A helical minibinder and its variants against a Corynebacterium aldolase

The target is a putative 4-hydroxy-4-methyl-2-oxoglutarate aldolase from Corynebacterium glutamicum. The site we are looking at is made mostly of loops, including the C-terminal tail, with a few strand and helix residues among them. It mixes nonpolar side chains with charged ones, many of them acidic.

The target's sequence is: MTQSAPEFIATADLVDIIGDNAQSCDTQFQNLGGATEFHGIITTVKCFQDNALLKSILSEDNPGGVLVIDGDASVHTALVGDIIAGLGKDHGWSGVIVNGAIRDSAVIGTMTFGCKALGTNPRKSTKTGSGERDVVVSIGGIDFIPGHYVYADSDGIIVTEAPIKQ

The binder has 92 residues and meets the site with two helices. It starts as: LRQLIREAREQVKQYGEIAVANYIEMRKHARLGAEHRKRAAAGIDVEGNLAAARENERLARQHERRYFAAYQEINELREKIRRYREMLDALQ

In silico complex, binder last:
């Protein structure tokens, strides 16, 4: 049974609703995807300069999901390019948040798909599959926890235990 | 009132943990179900793989229901916290 997707709420409005306990990410990501606002249920992966695991995750059907990719802030190689972003979009993912670099940013910027990243690098990551999925990742002073919820827009990123109802 | 807010916030954390556990299990069983269907489509132990796929899909749906039930509990607790905070503000 498919549930109706929660509606997007602007991150500034979420802070006003939640108050002092709002979990806001301090990392100053670039907004590189064609969807300038996106939200969804969090899935996580840790990987260092290797993108095989995150590719396999984005190849799973996950309507309305957001993948948070902790690349340990490395911008030396790209973790996500247009093929991997396309896989995510085709499997229903709302977007990715990349603590690392992407490539093919001009193409990704044309997709209805969220993409926050530290920046870009044309170098490819390795494909050994090293890393760990479904763990808590800490980025920008907050925790991204699998199954919790994230809202992302031009002003930043807010995480909550569940979607906020207005 | 401050005590009630603290208790409700602790309950939100507890239901958040329930949601995490069920989300992980839901995704695991969905993935296993898809793998079994892929094997059946390739002609490998078709009956066995279809049975395993159906069982994993049943388990994924069960965990999905528990996950969304935890969301519902969190939303109810958030409404309580909002009301308690309004009452506390009115006392000041």
């Amino acid at each position: 049974m498919t549930q109706s997707a929660p509606e997007f709420i602007a991150t500034a409005d979420l802070v006003d609703i939640i108050g002092d306990n709002a979990q806001s990410c301090d990392t100053q990501f670039q907004n590189l995807g064609g969807a300038t606002e996106f939200h969804g249920i969090i899935t996580t992966v840790k990987c260092f300069q290797d993108n095989a695991l995150l590719k396999s995750i984005l190849s799973e059907d996950n309507p309305g999901g957001v993948l948070v990719i902790d690349g340990d802030a490395s911008v030396h190689t790209a973790l996500v390019g247009d093929i991997i972003a396309g896989l995510g979009k085709d499997h229903g993912w709302s977007g990715v948040i990349v603590n690392g670099a992407i490539r093919d940013s001009a193409v990704i910027g044309t997709m209805t798909f969220g993409c926050k990243a530290l920046g870009t690098n044309p170098r490819k990551s390795t494909k050994t599959g090293s890393g760990e999925r479904d763990v808590v990742v800490s980025i920008g002073g907050i925790d991204f926890i699998p199954g919790h919820y994230v809202y992302a827009d031009s002003d930043g990123i807010i995480v909550t235990e569940a979607p906020i109802k207005q | 009132l401050r005590q009630l807010i603290r208790e409700a916030r602790e309950q939100v954390k507890q239901y958040g943990e329930i949601a995490v556990a069920n989300y992980i299990e839901m995704r695991k069983h969905a993935r296993l179900g898809a793998e079994h269907r892929k094997r059946a489509a390739a002609g490998i132990d078709v009956e066995g793989n279809l049975a395993a796929a159906r069982e994993n899909e049943r388990l994924a749906r069960q965990h999905e229901r528990r996950y969304f039930a935890a969301y519902q509990e969190i939303n109810e607790l958030r409404e309580k916290i909002r009301r308690y905070r309004e009452m506390l503000d009115a006392l000041q």

All the structures here are computed, as is every verdict on binding, which describes how good a predicted interface looks and has never been checked by experiment. We compare each mutant with the reference, meaning the best design so far, which at first is the starting sequence.

1. We begin on the binder's first helix with R9K. Arg9 only grazes the target's Asn21. Computed binding stays about level, so the reference stands. Lys9 holds no lasting contact with the target, and a few contacts shift elsewhere. The substitution keeps the positive charge and gives up very little, which probably accounts for the tie.

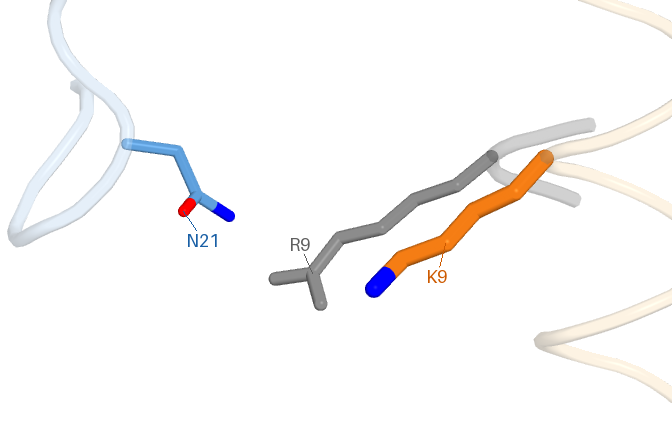
R9K is shown beside target Asn21, with the old side chain in gray, the new one in orange and the target's residues in blue. Dashes in these pictures mark polar contacts in a single prediction; the discussion ignores those that don't recur across predictions.

2. V20W puts a large aromatic ring in place of Val20, which rests against the target's Ile145. Computed binding goes down sharply, and we keep the valine. The mutant cannot be placed on the target with confidence, so we have no reliable contacts to read. The added bulk may be hard to fit into this particular version of the interface.

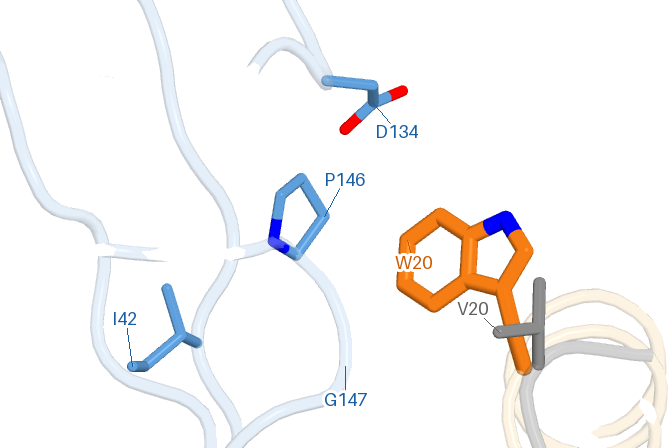
V20W is shown with target Ile42, Asp134, Pro146 and Gly147.

3. Now consider R31K. Arg31 forms a salt bridge with the target's Glu60 and lies near its Arg133, a like charge. The result is a large fall in computed binding, and the mutant, whose docking is uncertain, is set aside. Lysine is positive too, so charge alone seems insufficient. Arginine's longer reach and broad guanidinium group may be what suit this position.

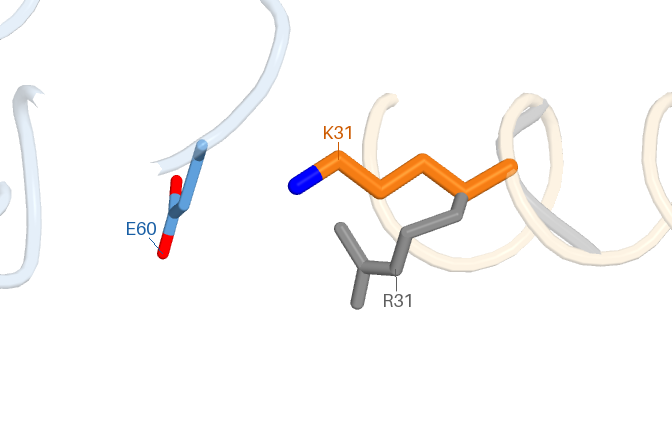
R31K is shown with target Glu60.

4. On the second helix, N75S shortens Asn75, a polar residue lying against Lys165 in the target's tail. Here computed binding goes far down, and the asparagine stays. No dependable arrangement of the complex emerges. Serine may be too short to meet the tail, although that modest contact hardly explains so large a loss.

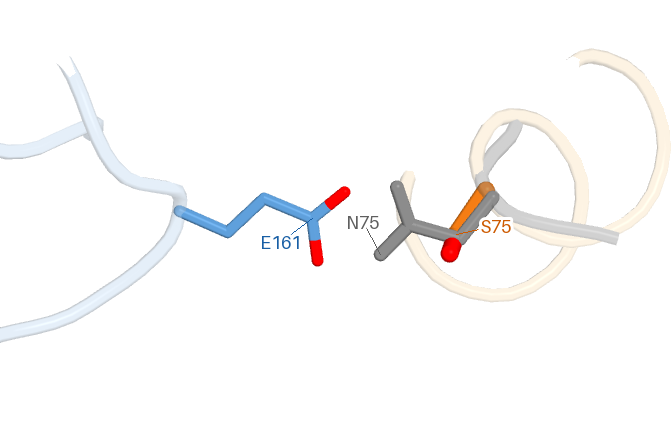
N75S is shown with target Glu161.

5. Y23H exchanges one ring for another. Tyr23 sits against the target's Ile41, Pro146 and Gly147, and hydrogen bonds to its Thr43 and Asn62. Computed binding drops steeply, leaving the reference unchanged. The prediction settles on no convincing placement. Histidine is smaller and more polar than tyrosine, and probably cannot cover the nonpolar patch while reaching the same polar partners.

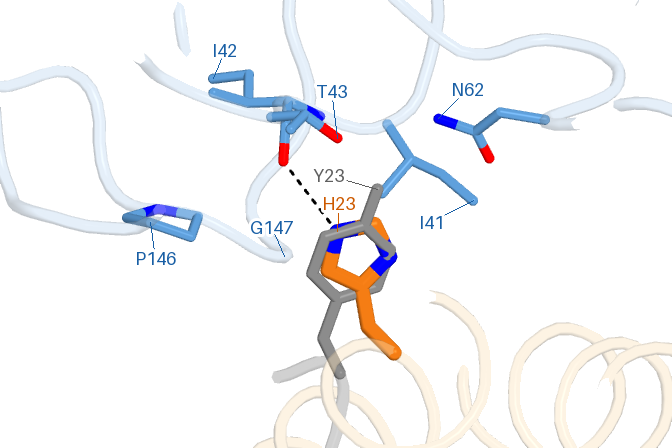
Y23H is shown among target Ile41, Thr43, Asn62, Pro146 and Gly147.

6. R78Y takes us back to the target's tail. There the binder's Arg78 forms a salt bridge with Glu161, hydrogen bonds to the backbone of Ala162 and Pro163, and leans on Ala162 and Ile164. Computed binding goes up by a wide margin, and this mutant becomes the reference. Tyr78 hydrogen bonds to the side chain of target Glu161 and to the backbone of Glu161 and Ala162, while lying against Ile164. Elsewhere, binder Arg31 now nestles against target Glu60. A likely reading is that a rigid ring tipped with a hydroxyl matches this partly polar, partly greasy stretch better than a flexible charged chain does.

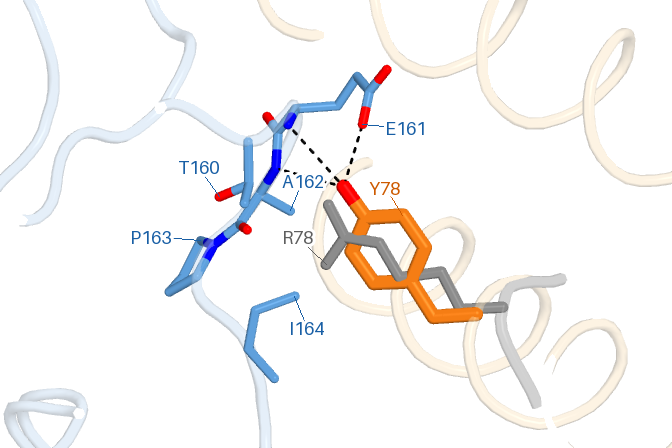
R78Y is shown with target Thr160, Glu161, Ala162, Pro163 and Ile164.

7. With Tyr78 in place, we try Y23L. Tyr23 still covers target Ile41, Pro146 and Gly147 and bonds to Thr43 and Asn62. Computed binding ends up far below the reference, so the substitution is dropped. There is no trustworthy complex to inspect. Leucine offers nonpolar surface but has neither a flat ring nor a hydroxyl, which suggests that hydrophobicity alone does not satisfy this spot.

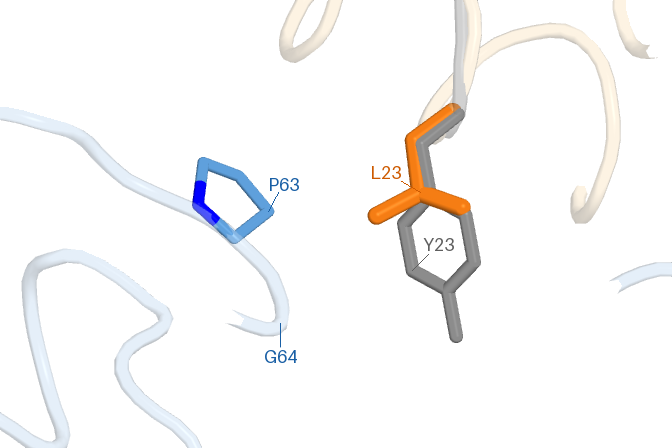
Y23L is shown with target Pro63 and Gly64.

8. R27M swaps a long charged side chain for a long neutral one. Arg27 pairs with the target's Glu60, hydrogen bonds to its Thr43 and lies along its Asn62 and Trp93, with the positive Arg133 nearby. Down goes computed binding, a long way, and Arg27 is retained. The binder's position becomes uncertain. Methionine may be a poor fit for these largely polar surroundings, but we cannot tell whether the lost charge is to blame.

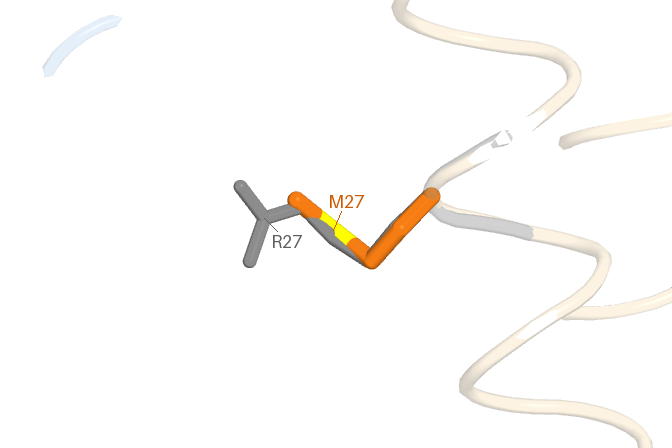
R27M is shown with no target residue near enough to draw.

9. In Q72L, leucine replaces Gln72, which in the reference hydrogen bonds to the target's Lys165. There is no real change in computed binding, and we stay with glutamine. Leu72 finds no steady partner, but binder Arg82 picks up the backbone of target Lys165, among other small rearrangements. The original bond appears dispensable, or else those shifts make up for it.

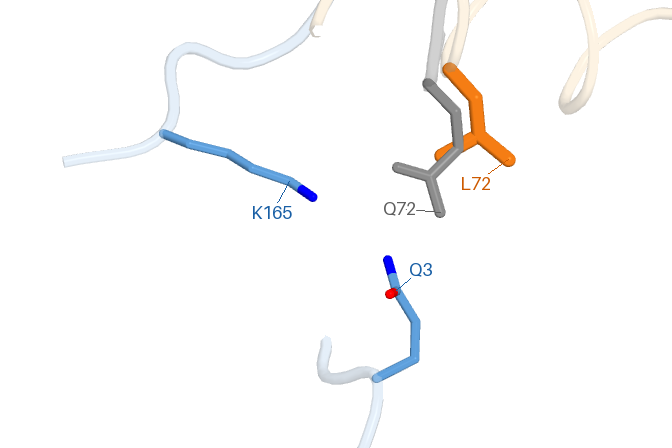
Q72L is shown with target Gln3 and Lys165.

10. Y23Q offers an amide where Tyr23 bonds to target Thr43 and Asn62 and presses on Ile41, Pro146 and Gly147. This sends computed binding down heavily, with no credible docking, and the tyrosine remains. Glutamine can make hydrogen bonds but lacks the broad ring. Taken with histidine and leucine, it suggests that the position needs tyrosine's combination of size, flat surface and polar tip.

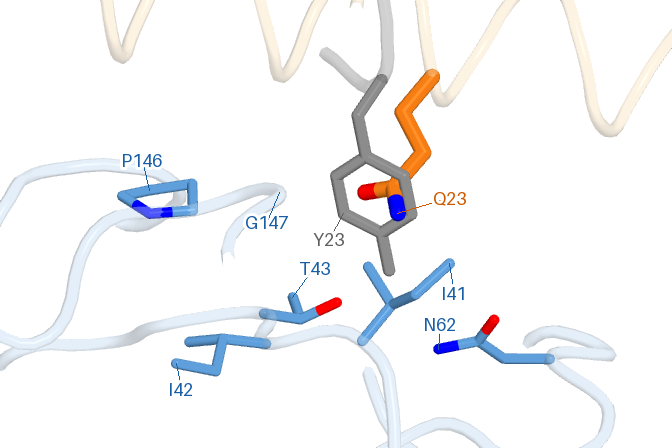
Y23Q is shown among target Ile41, Thr43, Asn62, Pro146 and Gly147.

11. Near the end of the second helix, R85Q removes the charge of Arg85, which only brushes the target's Ile18, Gly19 and Asp20. Computed binding goes down a great deal, and the reference holds. Gln85 makes no persistent contact. Farther off, binder Tyr23 loses its bond to target Asn62, and binder Arg27 and Arg31 lose their packing with target Trp93 and Glu60, respectively. The faint local contacts do not explain a loss this large, though attraction to the acidic Asp20 may contribute.

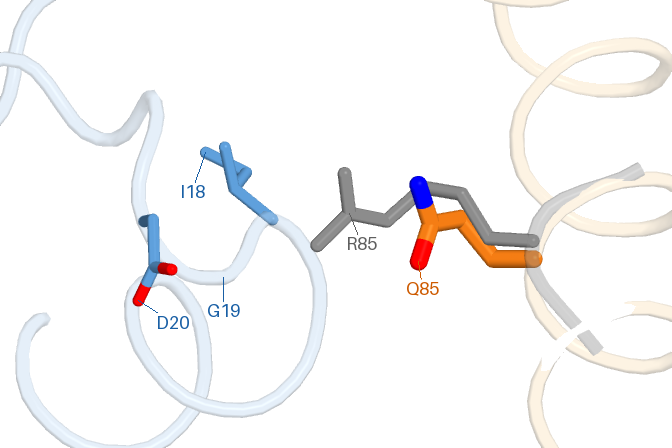
R85Q is shown with target Ile18, Gly19 and Asp20.

12. Y78I puts a branched hydrocarbon in place of Tyr78, which hydrogen bonds to target Glu161 and Ala162 and rests on Ile164. We see a steep decline in computed binding, so Tyr78 is kept. Ile78 still meets Ile164, but its side chain cannot form hydrogen bonds, and binder Tyr71 also loses its bond to the backbone of target Gly147. With arginine and isoleucine both well behind tyrosine, the tail seems to prefer a ring and a polar group together.

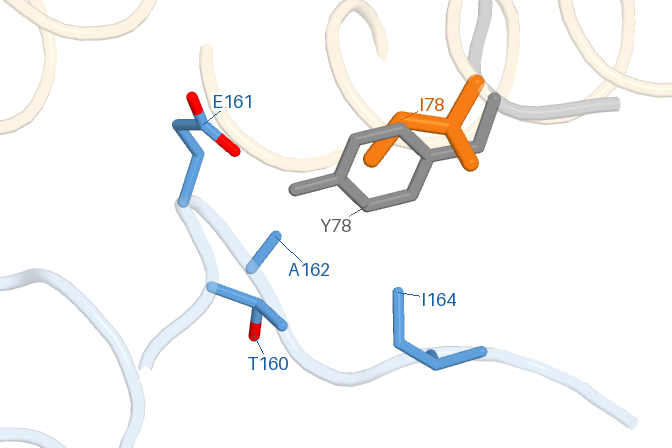
Y78I is shown with target Thr160, Glu161, Ala162 and Ile164.

13. V20S brings a small polar side chain to the place where Val20 touches the target's Ile145. Computed binding goes up, and we carry Ser20 forward with Tyr78 as the new reference. The serine hydrogen bonds to the backbone of target Pro146. On either side of it, the backbone of binder Gly16 gains a bond to target His148, and binder Ile24 meets target Asp134. Serine plausibly satisfies an exposed backbone group while letting the helix settle against this loop.

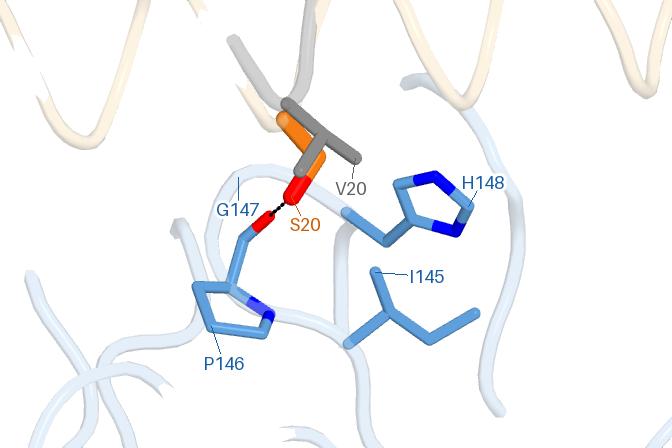
V20S is shown with target Ile145, Pro146, Gly147 and His148.

14. R27V shortens and neutralizes Arg27, which now forms a salt bridge with target Glu60, bonds to Asn62 and the Asp61 backbone, and lies against Asn62 and Trp93. Computed binding is essentially unmoved, and the reference keeps its arginine. Val27 merely skims target Arg133 and Asp134, and binder Arg31 loses its own bridge to Glu60. Relief from repulsion by Arg133, along with new packing elsewhere, may offset these losses. So the charge at 27 is not essential here. Methionine was tried before Ser20 arrived, which prevents a direct comparison.

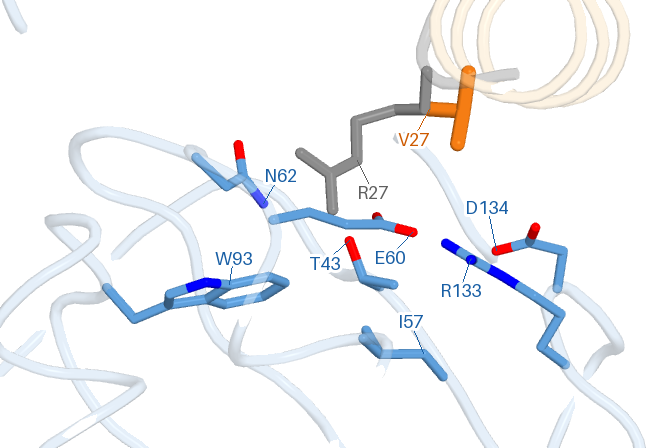
R27V is shown with target Glu60, Asn62, Trp93, Arg133 and Asp134.

15. Y67L alters Tyr67 on the second helix, which contacts target Ile41 and Gly147 and hydrogen bonds to the Gly147 backbone. Computed binding goes up slightly, enough for Leu67 to join the reference. The leucine itself scarcely reaches those residues. However, binder Tyr71 now lies against target Ile41, binder Arg9 bonds to target Asn21, and binder Asn75 bonds to the backbone of target Lys165, while binder Tyr78 and Arg85 give up bonds to the backbone of target Ala162 and Ile18. Perhaps the smaller residue leaves room for its neighbors to adjust.

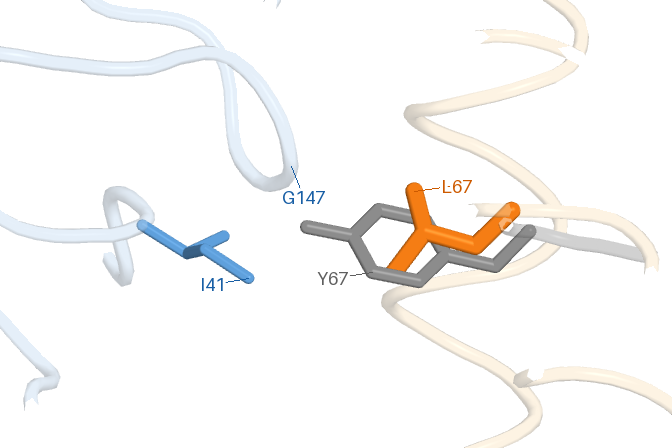
Y67L is shown with target Ile41 and Gly147.

16. S20W replaces Ser20, and its hydrogen bond to the backbone of target Pro146, with tryptophan. Computed binding holds roughly steady, and the serine stays. Trp20 spreads over the target's Val136, Ile145 and Pro146, so nonpolar packing apparently compensates for the lost bond. Recall that tryptophan here fares very badly in the starting design. The two tryptophan mutants differ by R78Y and Y67L, and we cannot say whether the tolerance comes from one of these or both.

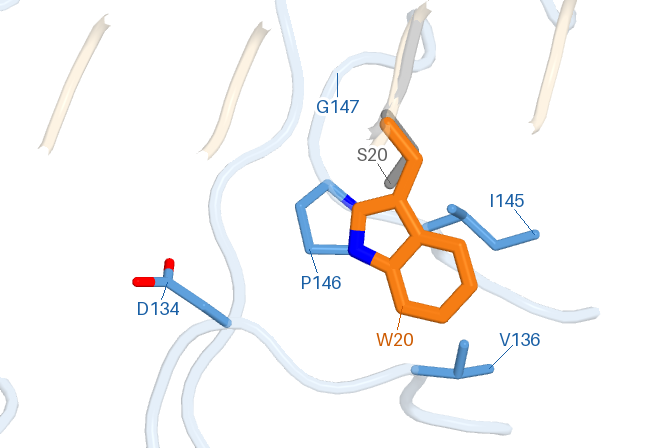
S20W is shown with target Asp134, Val136, Ile145, Pro146 and Gly147.

The best design overall is mutant 15, which carries V20S, Y67L and R78Y. Its computed binding is far above that of the start.

Its sequence is: LRQLIREAREQVKQYGEIASANYIEMRKHARLGAEHRKRAAAGIDVEGNLAAARENERLARQHERRLFAAYQEINELYEKIRRYREMLDALQ

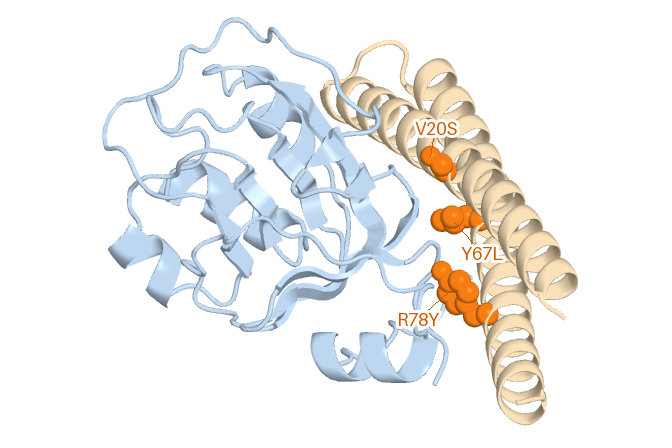
The final complex is shown with the target in pale blue, the binder in pale orange and the side chains that differ from the start as orange spheres.

So what does this target want from a binder? Above all, the predictions favor tyrosines at binder positions 23 and 78, each combining packing with hydrogen bonding. Tyr23 lies on the patch around target Ile41 and Pro146 and reaches Thr43 and Asn62. Tyr78 holds the target's tail at Glu161 and Ile164. Binder Tyr71 and Ile74 also line that tail, though neither was varied.

Around these anchors, the predictions favor asparagine at binder position 75, next to target Lys165, and arginines at 31 and 85, which in the final model form salt bridges with target Glu60 and Asp20. At binder position 20, a serine that bonds to the target's backbone does better than valine, and at 67 leucine has a slight edge over tyrosine. Binder positions 9 and 72 tolerate the substitutions tried.

The predictions argue against histidine, leucine or glutamine at binder position 23, and against isoleucine or arginine at 78. They also disfavor lysine at 31, serine at 75 and glutamine at 85, mild as those changes look. Tryptophan at 20 and neutral residues at 27 call for caution, since they range from harmless to very costly in computed binding and need to be judged in the design that will carry them.